Refining an antibody Fv against a DUF982 protein

An arginine projected from one helix of the binding site, its positive charge set among mostly nonpolar neighbors. The target, a DUF982 domain-containing protein from Hyphomicrobiales, also presented a largely hydrophobic strand surface and a loop bearing a proline and an aspartate.

Target sequence: MTERIIGVAAKHPDGGVYSLLAPARHGQILRLVIAAYPDDPNAAHKCIQGFVTDGFRFVGREEARNIADAAGQSSHRDKKLPELFSEDLW

Starting design: VH: EVQLVESGGGLVQPGGSLRLSCAASGFTSNRQIIHWVRKAPGKGLEWVARIEVGTGIKRYADSVKGRFTISADTSKNTAYLQMNSLRAEDTAVYYCSRIVFLFLSLRDYWGQGTLVTVSS VL: DIQMTQSPSSLSASVGDRVTITCRASQDIRYLLAWYQEKPGKAPKLLIYSADILLSGVPSRFSGSRSGTDFTLTISSLQPEDFATYYCQQTGGNPYTFGQGTKVEIK

A model of the two together, with the target as the first chain:
Amino acid sequence: MTERIIGVAAKHPDGGVYSLLAPARHGQILRLVIAAYPDDPNAAHKCIQGFVTDGFRFVGREEARNIADAAGQSSHRDKKLPELFSEDLW
Amino acid sequence: EVQLVESGGGLVQPGGSLRLSCAASGFTSNRQIIHWVRKAPGKGLEWVARIEVGTGIKRYADSVKGRFTISADTSKNTAYLQMNSLRAEDTAVYYCSRIVFLFLSLRDYWGQGTLVTVSS
Amino acid sequence: DIQMTQSPSSLSASVGDRVTITCRASQDIRYLLAWYQEKPGKAPKLLIYSADILLSGVPSRFSGSRSGTDFTLTISSLQPEDFATYYCQQTGGNPYTFGQGTKVEIK
């Protein structure tokens, strides 16, 4: 079975990965990051936005694009952008 | 199973001191924010203090600032609330809690509570 | 301090009813509001964080919403296990503040 994208995620420089399953979007994840770092107003901006897979791992937007394409998850929109966005999938 | 267990409550006279412990069992993430919340008899919930483990940042409710100190020992997965100059209005059940935001899991964990009674 | 005005203080309802509880913040707290359920003899349980994000394992009949400084907890079809006291808590500024609570009782 080909690995699939199942949700959105953000990775903080401290190694923390914050994720929610589809149909959540990155806005909700960033609000959780803000809540997780109540004394750092820049915490959300420090995060790398990406996705979580059914292999339970964080992947960045470019790797996520490759995974989604390989699994046939990409939308019918035919823009070959190097980065995946949650709107491409749900 | 992840659990939080409070201990150290009891009966103490006004002006006395107690130290509450909040021990975590099970695996915890590198980053944690641990809170103390209390519920006085006949009253609602009151947030007391928080500590961000790792950075050491601490915050307190105005009602306890200067009298209570929150701390953590990461080697023991335990947070503490040192309560000095206790007053009758500090009588409450004290809970520790944390929220885990990581990796497909948004969950809260609470201890069972420990009773502090401040009375002559 | 940021005050949270929670209403109603109590309500009576039957199983199957739609229940709505509100909190109003005294100043802007963005989305930084949580909803808790408390039952006698038990620790509080977080239901909703950041205004509208359900915690894992919380039934989908619970939902939260925000309009400016007004926040709403809705239980779409009340179940027997939902009779409890509900609290909102703002986490937008120190000290964190709870509303006074809403007791939901069986009619």
């Amino acid at each position: 079975m080909t690995e699939r994208i199942i949700g959105v995620a953000a990775k903080h420089p401290d190694g923390g990965v914050y994720s929610l399953l589809a149909p959540a979007r990155h806005g909700q994840i960033l609000r959780l990051v803000i809540a997780a770092y109540p004394d750092d107003p820049n915490a959300a901006h420090k995060c790398i936005q990406g996705f979580v897979t059914d292999g339970f791992r964080f992947v960045g937007r470019e790797e996520a694009r490759n995974i989604a394409d390989a699994a046939g998850q990409s939308s019918h929109r035919d823009k070959k952008l190097p980065e995946l966005f949650s709107e491409d999938l749900w | 199973e992840v659990q939080l267990v409070e201990s150290g409550g009891g009966l103490v006279q006004p002006g006395g001191s107690l130290r509450l412990s909040c021990a975590a069992s099970g695996f915890t993430s590198n980053r944690q924010i641990i809170h103390w919340v209390r519920k006085a008899p006949g009253k609602g919930l009151e947030w007391v203090a928080r500590i961000e483990v790792g950075t050491g940042i601490k915050r307190y409710a105005d009602s306890v600032k200067g009298r209570f100190t929150i701390s953590a020992d990461t080697s023991k997965n335990t947070a503490y609330l040192q309560m000095n100059s206790l007053r009758a209005e500090d009588t409450a059940v004290y809970y520790c809690s944390r929220i885990v935001f990581l990796f497909l899991s948004l969950r809260d964990y609470w201890g069972q509570g420990t009773l502090v009674t401040v009375s002559s | 301090d940021i005050q949270m005005t929670q209403s109603p203080s109590s309500l009576s309802a039957s199983v199957g009813d739609r229940v709505t509880i509100t909190c109003r913040a005294s100043q802007d707290i963005r989305y930084l509001l949580a909803w808790y359920q408390e039952k006698p003899g038990k620790a509080p349980k977080l239901l909703i964080y950041s205004a509208d994000i359900l915690l894992s394992g919380v039934p989908s009949r619970f939902s939260g919403s925000r309009s400016g400084t007004d926040f709403t907890l809705t239980i779409s079809s009340l179940q027997p296990e939902d009779f409890a006291t509900y609290y909102c808590q703002q986490t937008g500024g120190n000290p964190y503040t709870f509303g006074q609570g809403t007791k939901v009782e069986i009619k």

All structures and outcomes here were computed, with each effect inferred by comparing predicted interfaces rather than measured. Numbering runs sequentially along each chain. Antibody residues are marked VH or VL, and unmarked ones belong to the target. Each round was compared with the parent, the best design up to that point.

Round 1. VH R59Y + VL S50K replaced a CDR-H2 arginine that formed a salt bridge with target D39 and a CDR-L2 serine whose backbone hydrogen-bonded to target R31. The variant was far less likely to bind, by the model. It had no reliable pose to inspect, though a lysine beside target R31 could have been repelled.

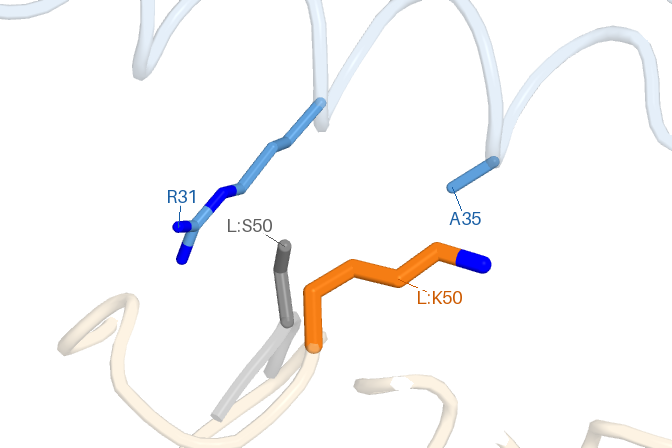
VL S50K near target R31 and A35, with the old side chain gray, the new one orange and target residues blue. In every panel, a dashed line is a polar contact in that particular model; a bond that most other predictions lack is treated as absent in the text.

Round 2. In VH R59E + VH L102F + VL Y31F, the outgoing residues touched target D39, G16 and Y18, and R31, respectively. The combination was computed to be highly unfavorable. Its placement was again uncertain, although an acid facing D39 was one plausible liability.

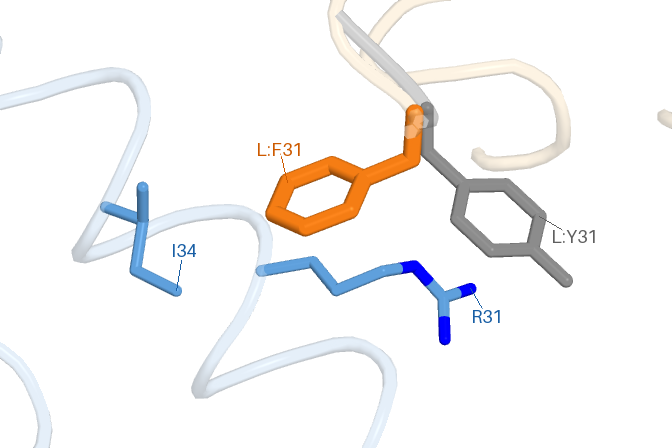
VL Y31F beside target R31 and I34.

Round 3. VH I33Y + VH F103Y enlarged a CDR-H1 residue resting on target P38 and added a hydroxyl to a CDR-H3 ring lying against V17, V52, F56 and R57. Weaker binding was predicted. The model settled on no dependable pose, leaving the cause open.

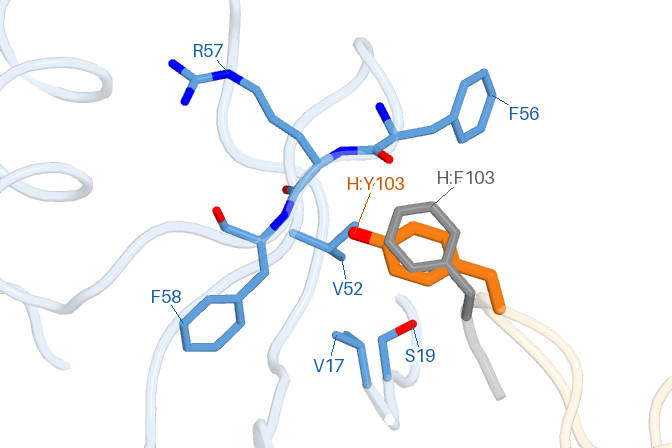
VH F103Y among target V17, V52, F56 and R57.

Round 4. VH E52R + VH F103Y paired the same ring swap with a charge reversal in CDR-H2, where the glutamate lay close to target D39. This design was predicted to bind much more tightly and became the parent. VH R52 packed on Y37 and hydrogen-bonded to the backbone of A36, contacts that VH R31 gave up as it moved toward D14. VH Y103 kept V52 and F56 but lost V17 and R57. Relief of the repulsion between two acids was a likely contributor, though neither swap was tested alone.

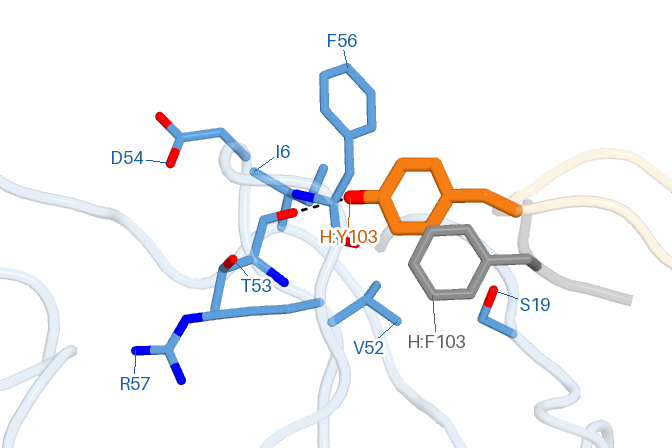
VH F103Y near target V52, F56 and R57.

Round 5. VH I33L + VH L104V + VL D52Q altered the contact with target P38, a CDR-H3 leucine nestled among I6, S19, L20, L21 and V52, and a CDR-L2 salt bridge to target R31. The set was predicted to be deleterious. VH L33 still met P38, but the shorter VH V104 lost I6, S19 and L20 while gaining F56, and VL Q52 offered only a neutral hydrogen bond. Either the reduced packing or the missing charge could have been responsible.

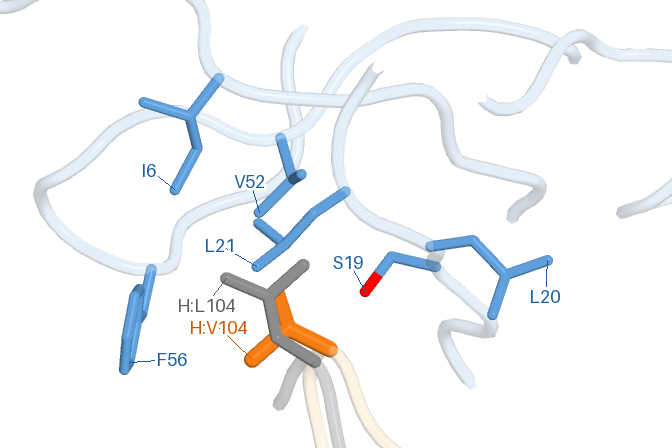
VH L104V among target I6, S19, L20, L21, V52 and F56.

Round 6. VH R50Q + VL L32V exchanged a CDR-H2 arginine that lay on target P38 and paired with D39, along with a CDR-L1 leucine covering I34 and A35. The model predicted much weaker binding. VH Q50 only grazed P38, VH I33 slipped off it, and VL V32 reached A35 alone. The shorter side chains apparently loosened the hold on both loop and helix.

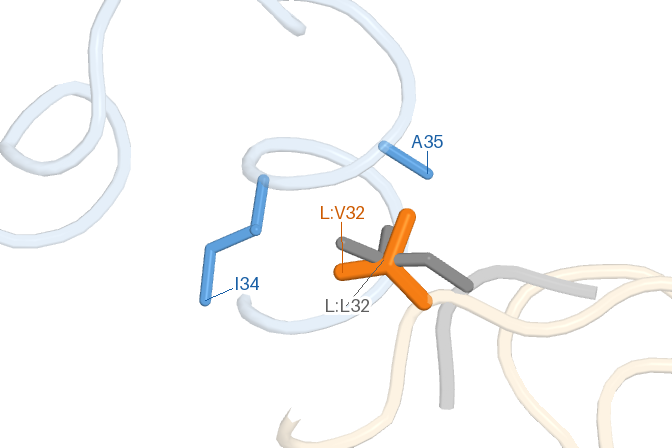
VL L32V against target I34 and A35.

Round 7. VH S105V + VL Y49L + VL P95A changed two CDR3 residues without steady target contacts and a framework tyrosine that packed on target L32 and A35, hydrogen-bonding to the backbone of the latter. Together they were predicted to be beneficial, and all three were carried forward. VL L49 kept the packing without the hydrogen bond, while VH V105 and VL A95 stayed clear of the target. VH L106 gained contact with target L32 and VL S50 fitted closer to target R31, suggesting better seating on the helix.

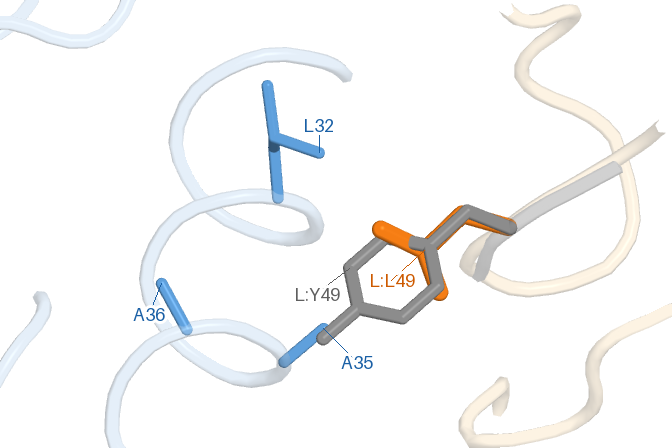
VL Y49L over target L32, A35 and A36.

Round 8. VL L32I + VL D52A reshaped the leucine on target I34 and A35 and truncated the aspartate paired with target R31. The result was computed to be strongly unfavorable. VL I32 retained only I34, VL A52 made no lasting contact, and VL S50 lost its backbone hydrogen bond to R31. Leaving that arginine without a counter-charge was probably costly.

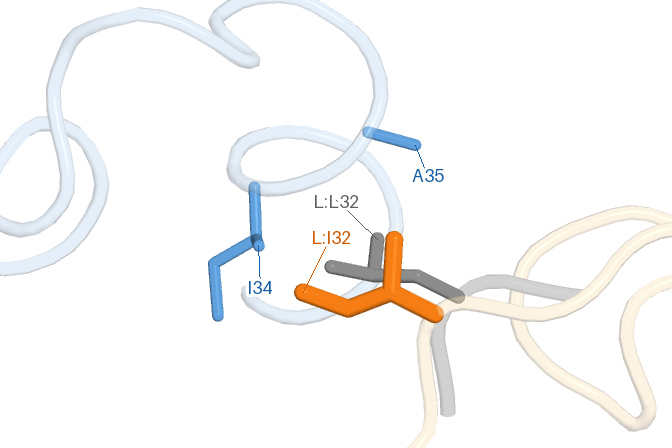
VL L32I beside target I34 and A35.

Round 9. VH R31Q + VL Y31R replaced a CDR-H1 arginine, now touching target G16 and paired with D14, and the CDR-L1 tyrosine lying against target R31. The variant was predicted to bind more weakly. VH Q31 reduced the salt bridge to a hydrogen bond with the D14 backbone, and VL R31 brought a positive charge close to target R31. Both changes plausibly worsened the electrostatic match.

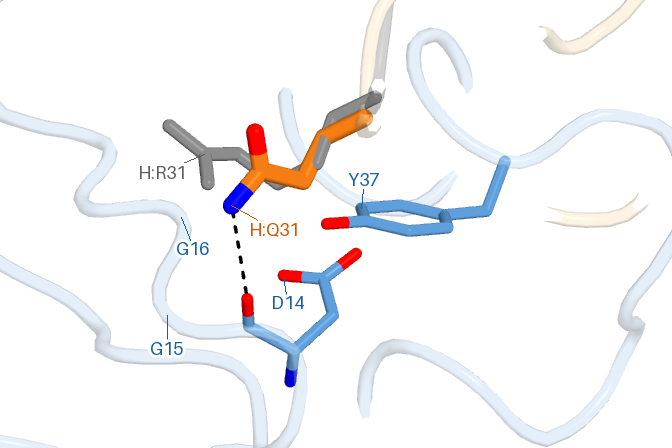
VH R31Q near target D14, G15 and G16.

Round 10. VH R31H + VH L104F + VL I53Y put rings in place of the arginine at target D14, the leucine on the strands, and a CDR-L2 isoleucine touching L20, Q28 and L32. By the model, binding became far less likely. VH H31 lost D14, VH F104 lost L20, and VL Y53 held only L20. Neighboring VL contacts with target A35 and R31 also disappeared, as though the added bulk had displaced VL from the helix.

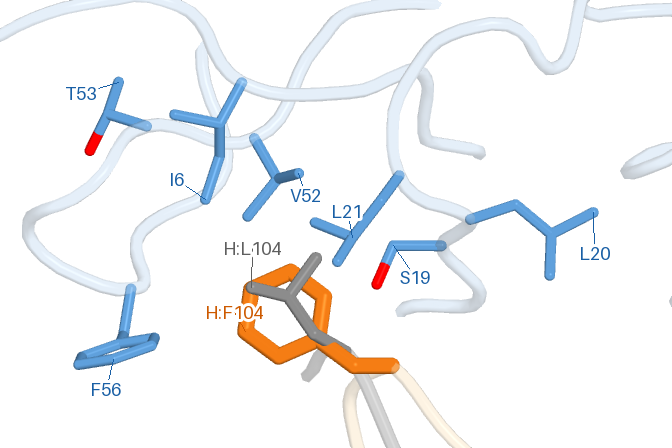
VH L104F among target I6, S19, L21, V52 and F56.

Round 11. VH R31K + VH F101Y + VL L49I made conservative changes to the partner of target D14, a CDR-H3 ring on Y18, L32 and A36, and the leucine on L32 and A35. The effect was predicted to be neutral, so the parent was kept. VH K31 lay along D14, G15 and G16 without a salt bridge, VH Y101 preserved the ring's contacts, and VL I49 kept only L32. Similar shapes seemed to be tolerated here.

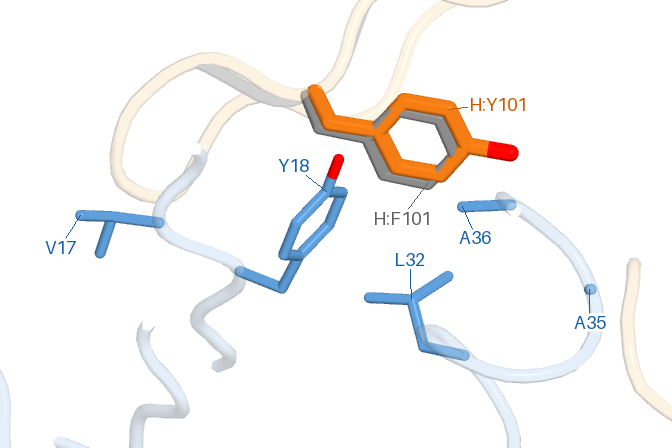
VH F101Y between target Y18, L32 and A36.

Round 12. VL R30I + VL Y31Q changed adjacent CDR-L1 residues, one brushing target I34 and the other packed against target R31. A large loss of binding strength was predicted. VL I30 had no steady contact, and VL Q31 still touched R31. The contacts explained little, although an aromatic face can stabilize an arginine in a way that glutamine cannot.

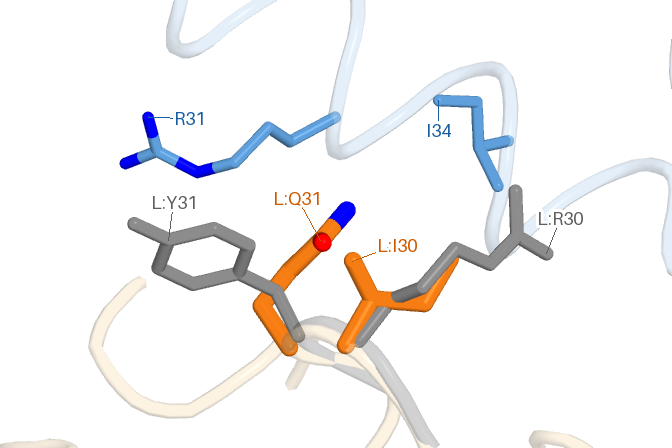
VL R30I and VL Y31Q near target R31 and I34.

Round 13. VH R59T + VH L106I removed an arginine paired with target D39 and moved the branch point of a CDR-H3 side chain on target L32. The design was predicted to bind more tightly and became the parent. VH T59 made no steady contact, and VH I106 stayed on L32. The D39 salt bridge passed from VH R50 and VH R59 to VH R52, while VH Y103 gained a hydrogen bond to the F58 backbone. One well-placed arginine apparently sufficed for D39.

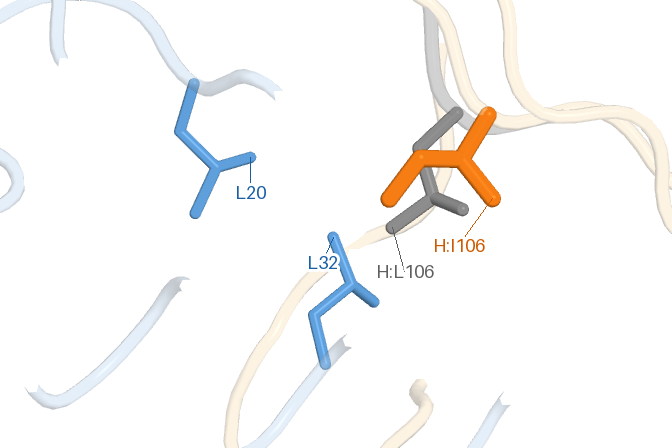
VH L106I next to target L20 and L32.

Round 14. VH R31Y + VH L104M replaced the arginine along target D14, G15 and G16 and the leucine on I6, S19, L20, L21 and V52. The pair was computed to be unfavorable. VH Y31 kept the same neighbors, but VH M104 traded packing on S19 and L20 for F56, and VH Y103 lost its hydrogen bond to F58. Methionine may have seated the loop tip less well.

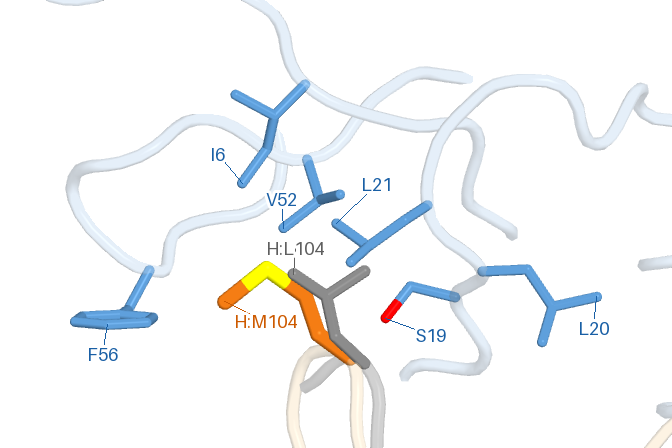
VH L104M among target I6, S19, L20, L21, V52 and F56.

Round 15. VH R50Y + VH L104F + VH I106V altered the residues on target P38, the strand surface and L32, respectively. This variant was less likely to bind, by the model. All three kept most of their packing, but VH F104 shifted from S19 toward F56, and the bond from VH Y103 to F58 was again lost. The larger ring may have nudged its neighbor aside.

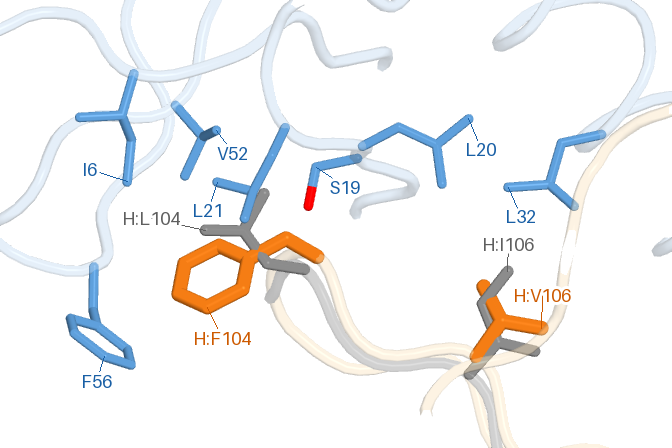
VH L104F and VH I106V near target L20, L21, L32 and V52.

Round 16. VL Y31W + VL D52V changed both the ring and the acid that flanked target R31. They were predicted to be strongly deleterious. VL W31 still packed on the arginine, but VL V52 hardly reached it, and the backbone hydrogen bond from VL S50 was lost. As in round 8, the missing salt bridge was the likeliest cause.

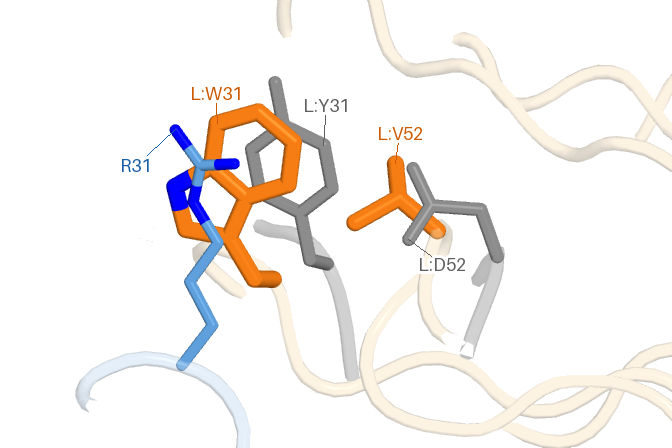
VL Y31W and VL D52V around target R31.

Round 17. VH F101I + VL D52S + VL Y96L replaced the ring on target Y18, L32 and A36, the acid at target R31, and a CDR-L3 tyrosine on P38. Binding was predicted to be much weaker. VH I101 kept its neighbors, but neither VL S52 nor VL L96 held a contact. VH Y103 gained backbone bonds to V17 and S19 while leaving V52 and F58. These gains apparently could not offset the losses at the helix and loop.

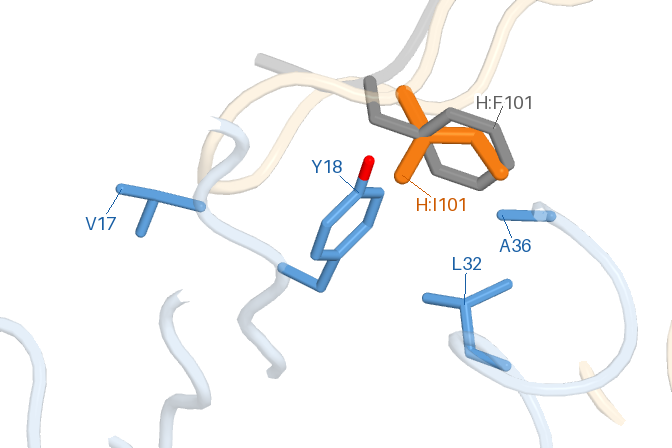
VH F101I near target V17, Y18, L32 and A36.

The best design was that of round 13, carrying VH E52R + VH R59T + VH F103Y + VH S105V + VH L106I + VL Y49L + VL P95A. It had a confidently modelled interface and was predicted to bind much more tightly than the start.

Final design: VH: EVQLVESGGGLVQPGGSLRLSCAASGFTSNRQIIHWVRKAPGKGLEWVARIRVGTGIKTYADSVKGRFTISADTSKNTAYLQMNSLRAEDTAVYYCSRIVFLYLVIRDYWGQGTLVTVSS VL: DIQMTQSPSSLSASVGDRVTITCRASQDIRYLLAWYQEKPGKAPKLLILSADILLSGVPSRFSGSRSGTDFTLTISSLQPEDFATYYCQQTGGNAYTFGQGTKVEIK

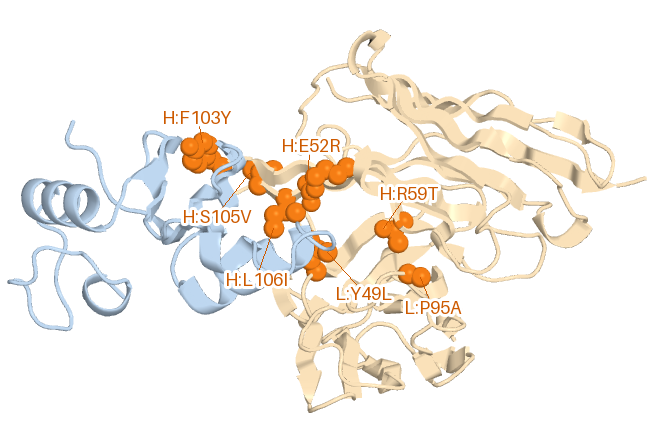
The final complex, with the target pale blue, the binder pale orange and side chains that differ from the start as orange spheres.

Because swaps always came in groups, the preferences of single positions remain inferences. Around target R31, the predictions favored an aspartate at VL 52, a tyrosine at VL 31 and a small serine at VL 50. Every variant that lost this acid or added a positive charge there fared worse. Along the rest of the helix, they favored aliphatic side chains at VL 32, VL 53 and VH 106, with an aromatic ring at VH 101.

On the strands, the predictions favored tyrosine at VH 103 and leucine at VH 104, where variants with valine, methionine or phenylalanine all fell behind. At the target loop, they favored covering P38 with VH I33, VH R50 and VL Y96, placing an arginine at VH 52 and keeping acids away from D39.